Researcher: A methionine sits between two leucines on a loop of the target, a lipid/polyisoprenoid-binding YceI-like domain protein from Flavobacteriales. Facing it is a helical minibinder of 94 residues.

Target sequence: MKNTILIFLFLISPLINCFSQDTVQWMLNSEKSLIEYKAKHILHQWTGTNKSVKGVFFLNNNESKIAIAANIADFDTGISNRDSNTIRVLDALNYPQVKFYSDQIVISEKSISFDGELDFHGIKINKKVESSFVKDGESIIIEGVFSVVLTDFEIKLPSLMLKKMEDFADISYKLVFNNL

Starting binder: MDLMDLFKDFYEEPDEDDFEDFKFYLDEYREGDDEEMKKYFIEAFDDNLKNPKFKEFIKRKFGINDGDIDKASEILRKEFIEMLKSLEEEKKKQ

The two are predicted to dock like this:
């Protein structure tokens, strides 16, 4: 009885994939992808790198969509105490992820434009992002940069001796997707 | 009175989080941050030595007048540098 149900699910799965084989769904390859931030406090600059990014890109001629997510706790600065301080400052227990979603995507010869929503620290802000775009038969590579204003996301900037850190972070990314 | 007690007394007055943030930055430095972090600590301390509110606090805390504030500031600066140096030496022993 249980085995019959599993066999039925297998048969449905191949049919769904066959119906979708025309490049509808591209899964993010976490091993080849990263999101990196650079933050600055006066002359001191540090970098956090996240190699556990998740996402999906639905490539369709007129109705492409993208969804990206990364856990705040997966950003690594190379200093354990800094990573712990970042979790505290970003309140990652209550807001564990940064997320981006767009269903307004324009693809050109070597570029891709997203008009989407950045969800960070419980605040959702519309963001227009321009990226490079490279597609071959087996992968899509999307790379770009943008900046965020941290107080727009209601983040309390840490201070050292009454001097607050810079109110921005520079974001860079390389997102590699593989055809499902 | 040690230097950390002095920082606590001064930086908690306007905002309790400022001293907590300072302690968190010191923890990052204890883990062996680079020369840029050291320069930042020294620069931030030097800026605070120029702060009129900090100068008034020092005068009240130690019972000194304007004629002695530069001397007291130099002593505090030396103590701060020695504190950072001590944290560096602790790192090397690990």
């Amino acid at each position: 009885m249980k085995n019959t149900i599993l066999i039925f699910l297998f048969l449905i799965s191949p049919l769904i994939n066959c119906f979708s084989q025309d490049t509808v769904q591209w899964m993010l390859n976490s091993e080849k992808s990263l999101i990196e931030y650079k933050a600055k406090h006066i002359l001191h600059q540090w970098t956090g790198t996240n190699k556990s990014v998740k996402g999906v890109f639905f490539l369709n001629n007129n109705e492409s969509k993208i969804a990206i997510a990364a856990n705040i706790a997966d950003f690594d600065t190379g200093i354990s105490n800094r990573d712990s301080n970042t979790i505290r400052v970003l309140d990652a227990l209550n807001y564990p992820q940064v997320k981006f979603y767009s269903d307004q995507i324009v693809i050109s010869e070597k570029s891709i434009s997203f008009d989407g929503e950045l969800d960070f620290h419980g605040i959702k802000i519309n963001k227009k992002v321009e990226s490079s775009f490279v597609k071959d038969g087996e992968s899509i590579i999307i790379e770009g940069v943008f900046s965020v204003v941290l107080t727009d996301f209601e983040i309390k900037l840490p201070s050292l001796m009454l001097k607050k850190m810079e109110d921005f972070a520079d974001i860079s990314y390389k997102l590699v997707f593989n055809n499902l | 009175m040690d230097l950390m007690d002095l920082f606590k007394d001064f930086y908690e007055e306007p905002d309790e989080d400022d001293f907590e943030d300072f302690k968190f930055y010191l923890d990052e430095y204890r883990e062996g941050d680079d020369e840029e972090m050291k320069k930042y600590f020294i620069e931030a301390f030097d800026d605070n030595l120029k702060n009129p509110k900090f100068k008034e606090f020092i005068k009240r805390k130690f019972g000194i007048n304007d004629g002695d504030i530069d001397k007291a500031s130099e002593i505090l600066r030396k103590e701060f540098i020695e504190m950072l140096k001590s944290l560096e030496e602790e790192k090397k022993k690990q």

How do the two meet?

Modeller: All the structures and outcomes here are computed from models of the interface, not measured. The target's Leu160, Met161 and Leu162 lie against mostly aromatic binder side chains. Binder helix 2 reaches a polar stretch around the target's Asn81, Arg82 and Asn85, while helix 3 covers the target's His41, Ile42 and His44. Each step is compared with the template, the best design so far.

Researcher: What does E43L do in helix 3?

Modeller: It is predicted to be deleterious. The binder's Glu43 only grazes the target's Leu43, and the variant has no reliable docked arrangement. So faint an original contact does not explain the loss. The starting design remains the template.

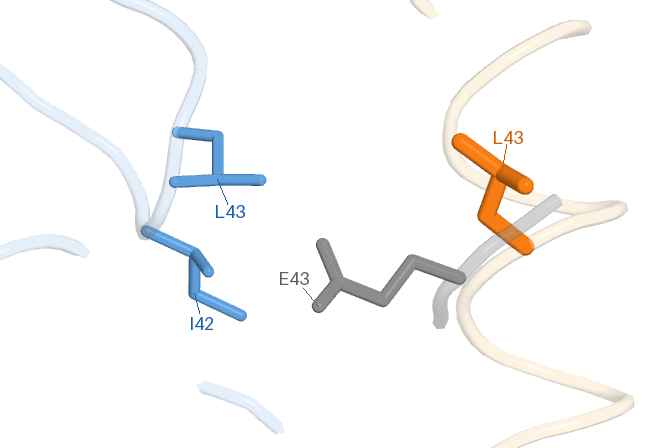
E43L, overlaid on the earlier pose near the target's Ile42 and Leu43, with the old side chain gray, the new one orange and target residues blue. Only one of the repeated predictions is pictured each time, with dashes for its possible hydrogen bonds; only those that persist from model to model count as bonds in the text.

Researcher: And F24N together with N48L?

Modeller: That pair ranks higher and becomes the template. In helix 2, Asn24 keeps the packing and backbone hydrogen bond that Phe24 makes with the target's Asn85, but gives up the target's Arg88. In helix 3, Leu48 trades a hydrogen bond to the backbone of the target's Met161 for packing against Met161 and Leu162, which the binder's Tyr11 stops touching. Leucine plausibly suits that greasy loop, though neither mutation is tested alone.

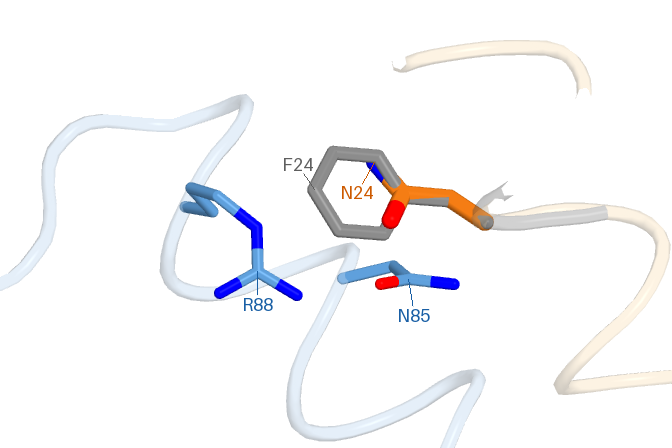
F24N beside the target's Asn85 and Arg88.

Researcher: What about D21Q, N24S and E31Q, all in helix 2?

Modeller: The variant is a much poorer predicted binder, with no dependable placement on the target. In the template, Asp21 hydrogen-bonds to the backbone of the target's Ser159, and Asn24 rests on the target's Asn85. Glu31 bonds to both backbone and side chains of the target's Ser80 and Asn81. A carboxylate may accept those bonds better than an amide, but any of the mutations could be responsible.

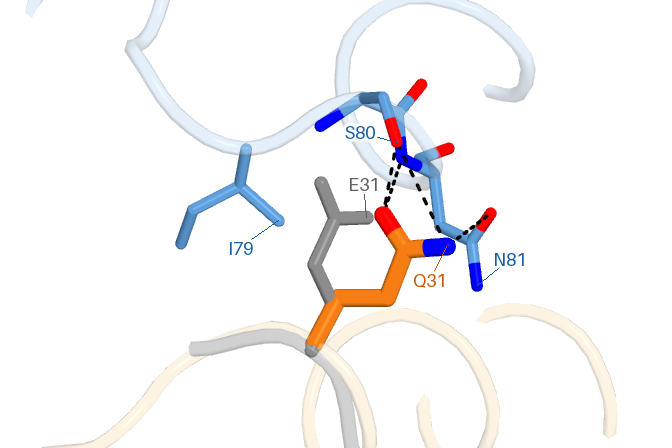
E31Q with the target's Ile79, Ser80 and Asn81.

Researcher: How do N24D, E28M and M37N fare?

Modeller: They rank far lower, and the binder's position becomes uncertain. Methionine cannot reproduce Glu28's salt bridge to the target's Arg82 or its hydrogen bond to the target's Asn85. Asp24 adds a charge near that same asparagine, and Asn37 shortens a helix 3 side chain that lies on the target's His44. Their separate costs are unknown.

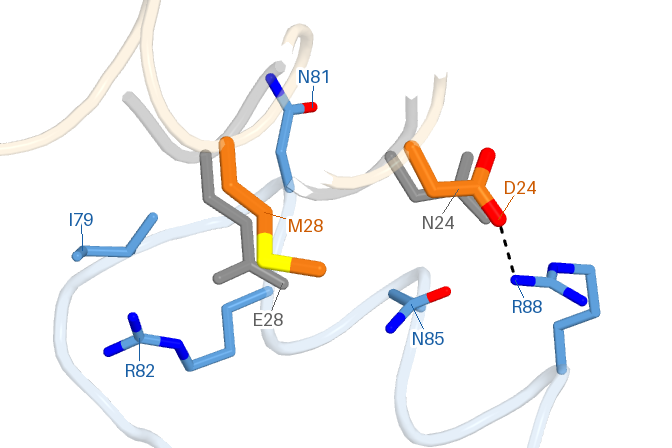
E28M and N24D near the target's Ile79, Asn81, Arg82, Asn85 and Arg88.

Researcher: Does K55R in helix 4 matter?

Modeller: It is predicted to be neutral, so the template stays. Both side chains are positive, and neither has a lasting contact with the target. Elsewhere, the binder's Asp18 loses its salt bridge to the target's Lys156 and its packing on Ser159, at no evident cost.

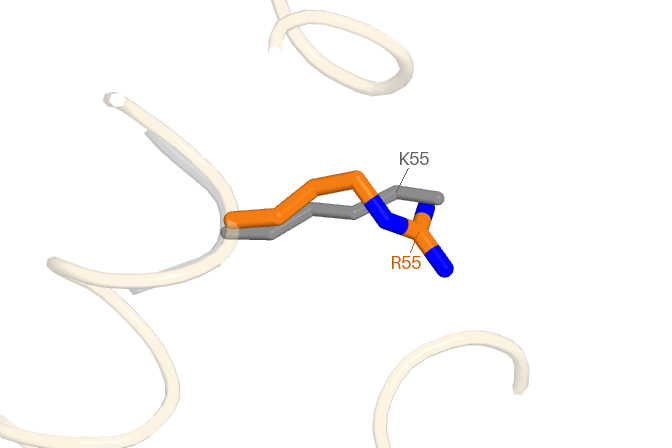
K55R, with no target residue close enough to be drawn.

Researcher: What happens with E43D?

Modeller: The ranking is essentially unchanged, and Glu43 is retained. Aspartate keeps the charge and, like glutamate, just brushes the target's Leu43. The same contacts of the binder's Asp18 disappear, which suggests they are dispensable.

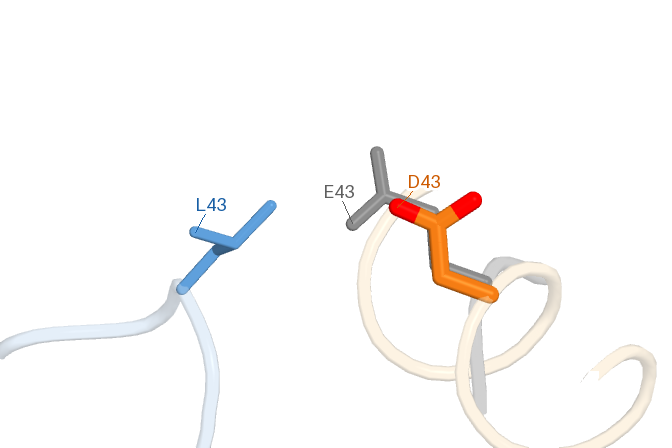
E43D next to the target's Leu43.

Researcher: And the combination of L3I, L6F and D27N?

Modeller: It is predicted to be neutral and is not carried forward. The helix 1 positions, 3 and 6, have no persistent target contact before or after. In helix 2, Asn27 preserves Asp27's packing and backbone hydrogen bond with the target's Asn81, so the charge seems unnecessary there. The binder's Asp21 gains a salt bridge to the target's Arg88 without lifting the rank.

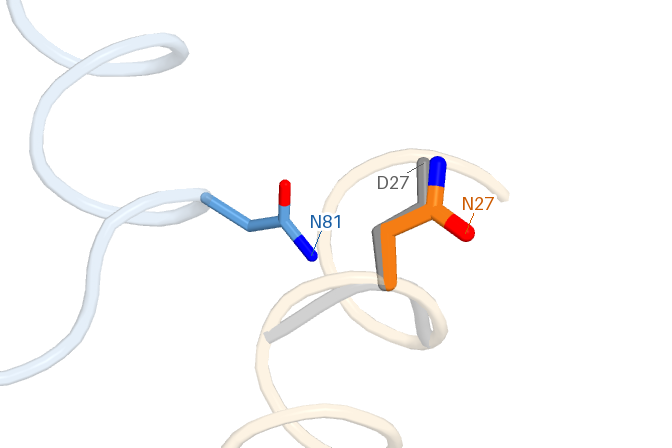
D27N beside the target's Asn81.

Researcher: What comes of E28Y with F41V?

Modeller: The pair is predicted to be strongly deleterious, leaving no trustworthy pose. Tyrosine puts a bulky, uncharged ring where Glu28 meets the target's Asn81, Arg82 and Asn85. Valine shrinks the helix 3 side chain that lies against the target's Leu160. Either the polar patch or the hydrophobic loop could suffer, or both.

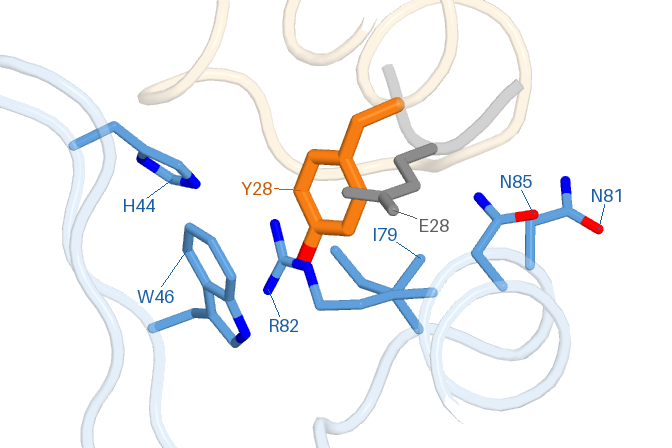
E28Y, overlaid on the earlier pose among the target's His44, Trp46, Ile79, Asn81, Arg82 and Asn85.

Researcher: How about Y40M in helix 3?

Modeller: It gives a better predicted binder and is the new template. Met40 loses tyrosine's hydrogen bond to the target's His41 but still packs against His41, Ile42, His44 and Leu160. The binder's Glu36 gains a hydrogen bond to the backbone of the target's Gln45, and the binder's Glu43 settles against the target's Ile42, while the binder's Asp18 loses contacts. A slimmer, flexible side chain may let helix 3 seat more closely.

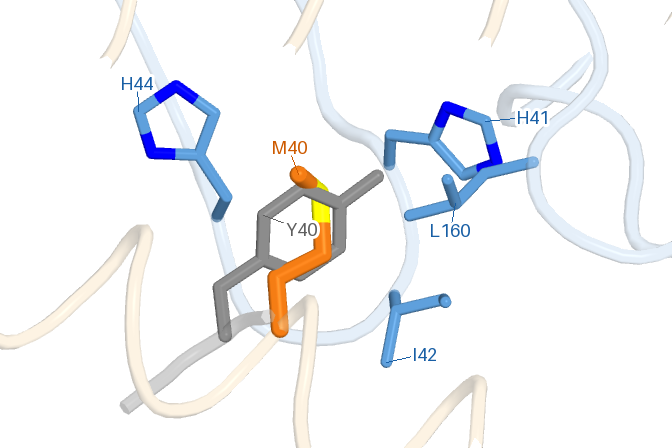
Y40M among the target's His41, Ile42, His44 and Leu160.

Researcher: What is the effect of Y25N, E43A and F80I?

Modeller: Together they rank much lower. In helix 2, Tyr25 hydrogen-bonds to the target's His41 and packs against His41, Pro158 and Leu160, whereas asparagine reaches only Leu160. Ala43 hardly meets the target's Ile42, and Ile80 in helix 5 nearly loses the target's Met161. The binder's Glu36 also drops its bond to the target's Gln45. Every side chain gets smaller, so thinner packing is the likely shared cause.

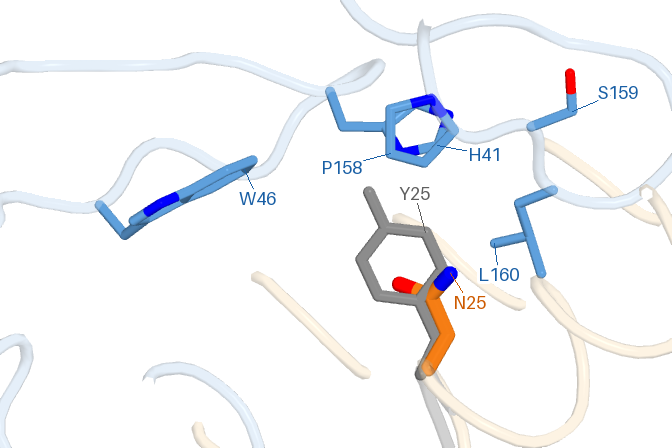
Y25N with the target's His41, Trp46, Pro158, Ser159 and Leu160.

Researcher: And L48F alone?

Modeller: It ranks level with the template, which keeps Leu48. Phenylalanine lies against the target's Met161 and Leu162 just as leucine does. The spot appears to accept either hydrophobe without rewarding extra bulk.

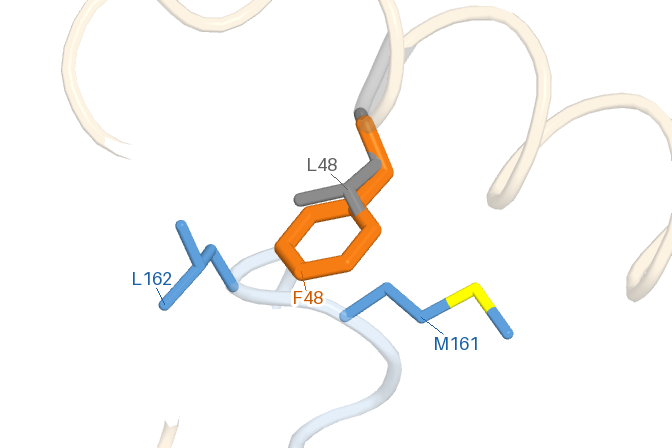
L48F against the target's Met161 and Leu162.

Researcher: What about the loop mutations D33G and I64V?

Modeller: They are predicted to be beneficial, and both enter the template. Gly33 gives up Asp33's salt bridge to the target's Arg82, and the binder's Glu28 loses its own bridge to that arginine. Position 64 stays clear of the target either way. The binder's Glu36 gains a hydrogen bond to the target's His44. Glycine might ease the turn into helix 3, but the contacts do not settle why the pair helps.

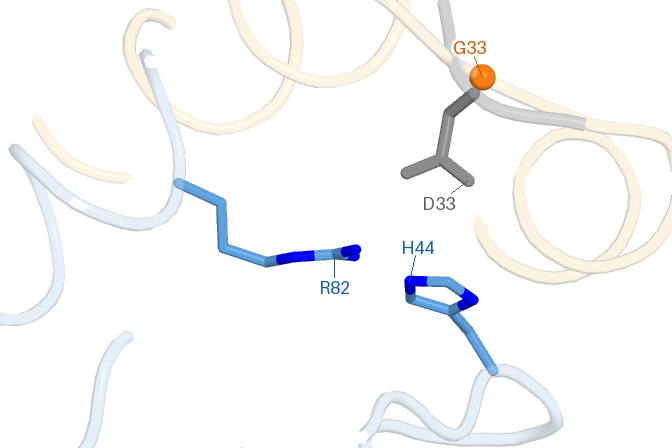
D33G near the target's His44 and Arg82.

Researcher: How do F22K and F45M compare with that?

Modeller: This variant is a far poorer predicted binder. Lys22 in helix 2 still touches the target's Leu160 and Met161, and Met45 in helix 3 still touches Met161. However, the binder's Leu48 slips off the target's Leu162, and the binder's Tyr11 exchanges a hydrogen bond to Met161's backbone for packing on Leu162. New contacts from the binder's Asp17 and Asp18 do not compensate. A charge beside the greasy loop is a plausible cost, as is losing the ring at 45.

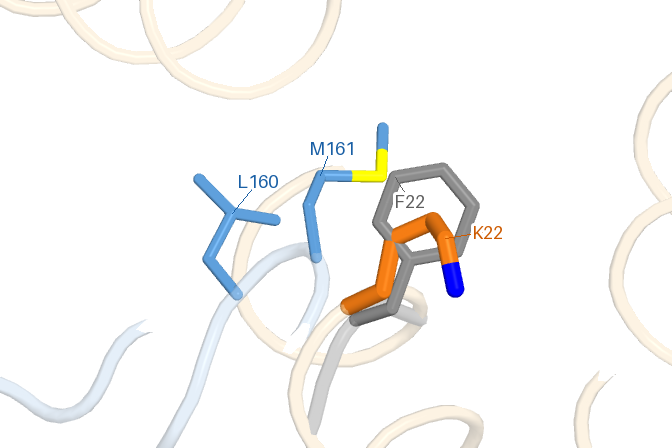
F22K beside the target's Leu160 and Met161.

Researcher: And F22L with K39E and E43L?

Modeller: The trio ranks higher and takes over as the template. Leu22 only skims the target's Ser159, Leu160 and Met161, so a ring at 22 seems optional. In helix 3, Glu39 packs against the target's Leu43, which lysine scarcely reaches. The binder's Leu43 keeps glutamate's contact with the target's Ile42 and adds the target's Leu43, a natural hydrophobic match. Since E43L alone ranks lower in the starting design, any benefit from it apparently depends on the surrounding residues.

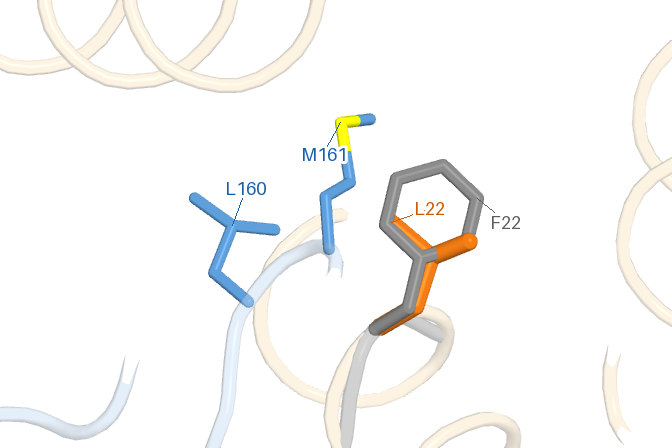
F22L beside the target's Leu160 and Met161.

Researcher: What do D18K and E31D do in helix 2?

Modeller: They are predicted to be severely deleterious, and no convincing complex emerges. Asp18 only brushes the target's Ser159, but lysine reverses its charge near the target's Lys156. Asp31 keeps its charge yet may be too short for Glu31's hydrogen bonds to the target's Ser80 and Asn81. Both variants that replace Glu31 fall sharply, although each carries other mutations.

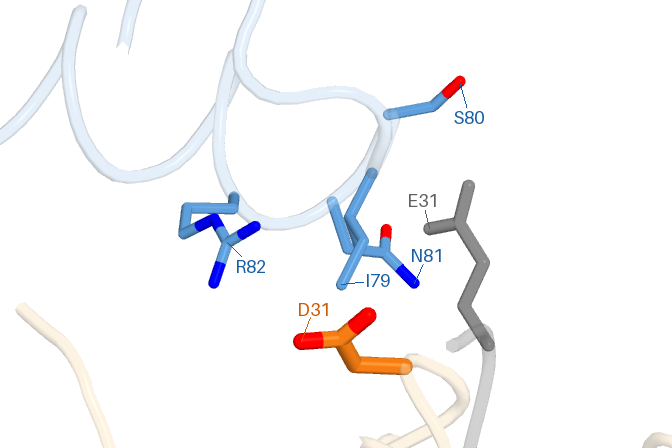
E31D, overlaid on the earlier pose by the target's Ile79, Ser80, Asn81 and Arg82.

Researcher: And D27N paired with A44I?

Modeller: The pair ranks far lower. Asn27 still touches the target's Asn81 but loses the backbone hydrogen bond. In helix 3, Ala44 fits against the target's Leu160 and Met161, and isoleucine reaches His41, Ile42 and Lys163 as well. The binder's Leu43 loses the target's Ile42, although the binder's Glu28 regains its bridge to the target's Arg82. Because D27N is tolerated in an earlier combination, crowding at 44 is the likelier explanation.

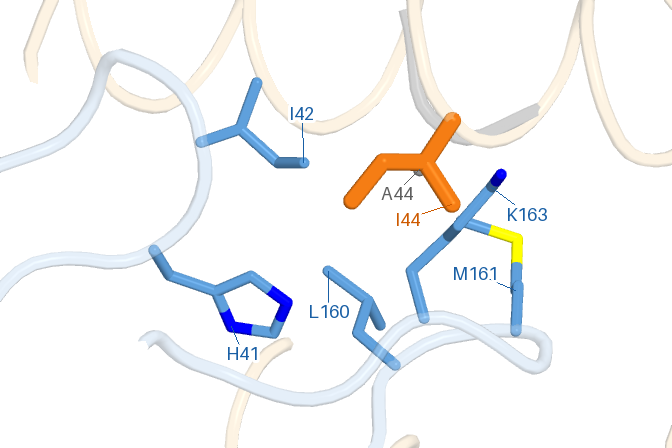
A44I among the target's His41, Ile42, Leu160, Met161 and Lys163.

Researcher: Which design comes out best overall?

Modeller: The one carrying F22L, F24N, D33G, K39E, Y40M, E43L, N48L and I64V. It ranks far above the start, and its predicted interface is confident.

Final binder: MDLMDLFKDFYEEPDEDDFEDLKNYLDEYREGGDEEMKEMFILAFDDLLKNPKFKEFIKRKFGVNDGDIDKASEILRKEFIEMLKSLEEEKKKQ

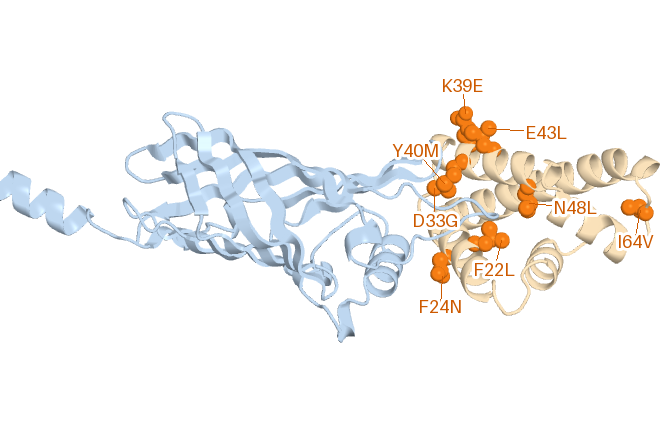
The final complex, with the target pale blue, the binder pale orange and side chains that differ from the start as orange spheres.

Researcher: So what does this target want from a binder?

Modeller: The predictions favor a hydrophobic cradle for the target's Leu160, Met161 and Leu162. The binder supplies it with phenylalanines at 7, 10, 41, 45 and 80, leucine or phenylalanine at 48, and a small alanine at 44. Around the target's His41, Ile42 and His44, they favor flexible methionine over tyrosine at binder position 40, with Tyr25 retained and, in this setting, leucine at 43.

On the polar side, the best design keeps Glu31 for the target's Ser80 and Asn81, Glu28 for Asn85, and Asp21 for the backbone of Ser159. These hydrogen bonds seem to matter more than salt bridges to the target's Arg82, Arg88 or Lys156, which come and go.

Mostly on the evidence of combined mutations, the predictions argue against replacing those acids, shrinking the binder's Tyr25 or the cradle's rings, enlarging its Ala44, or placing lysine at 18 or 22.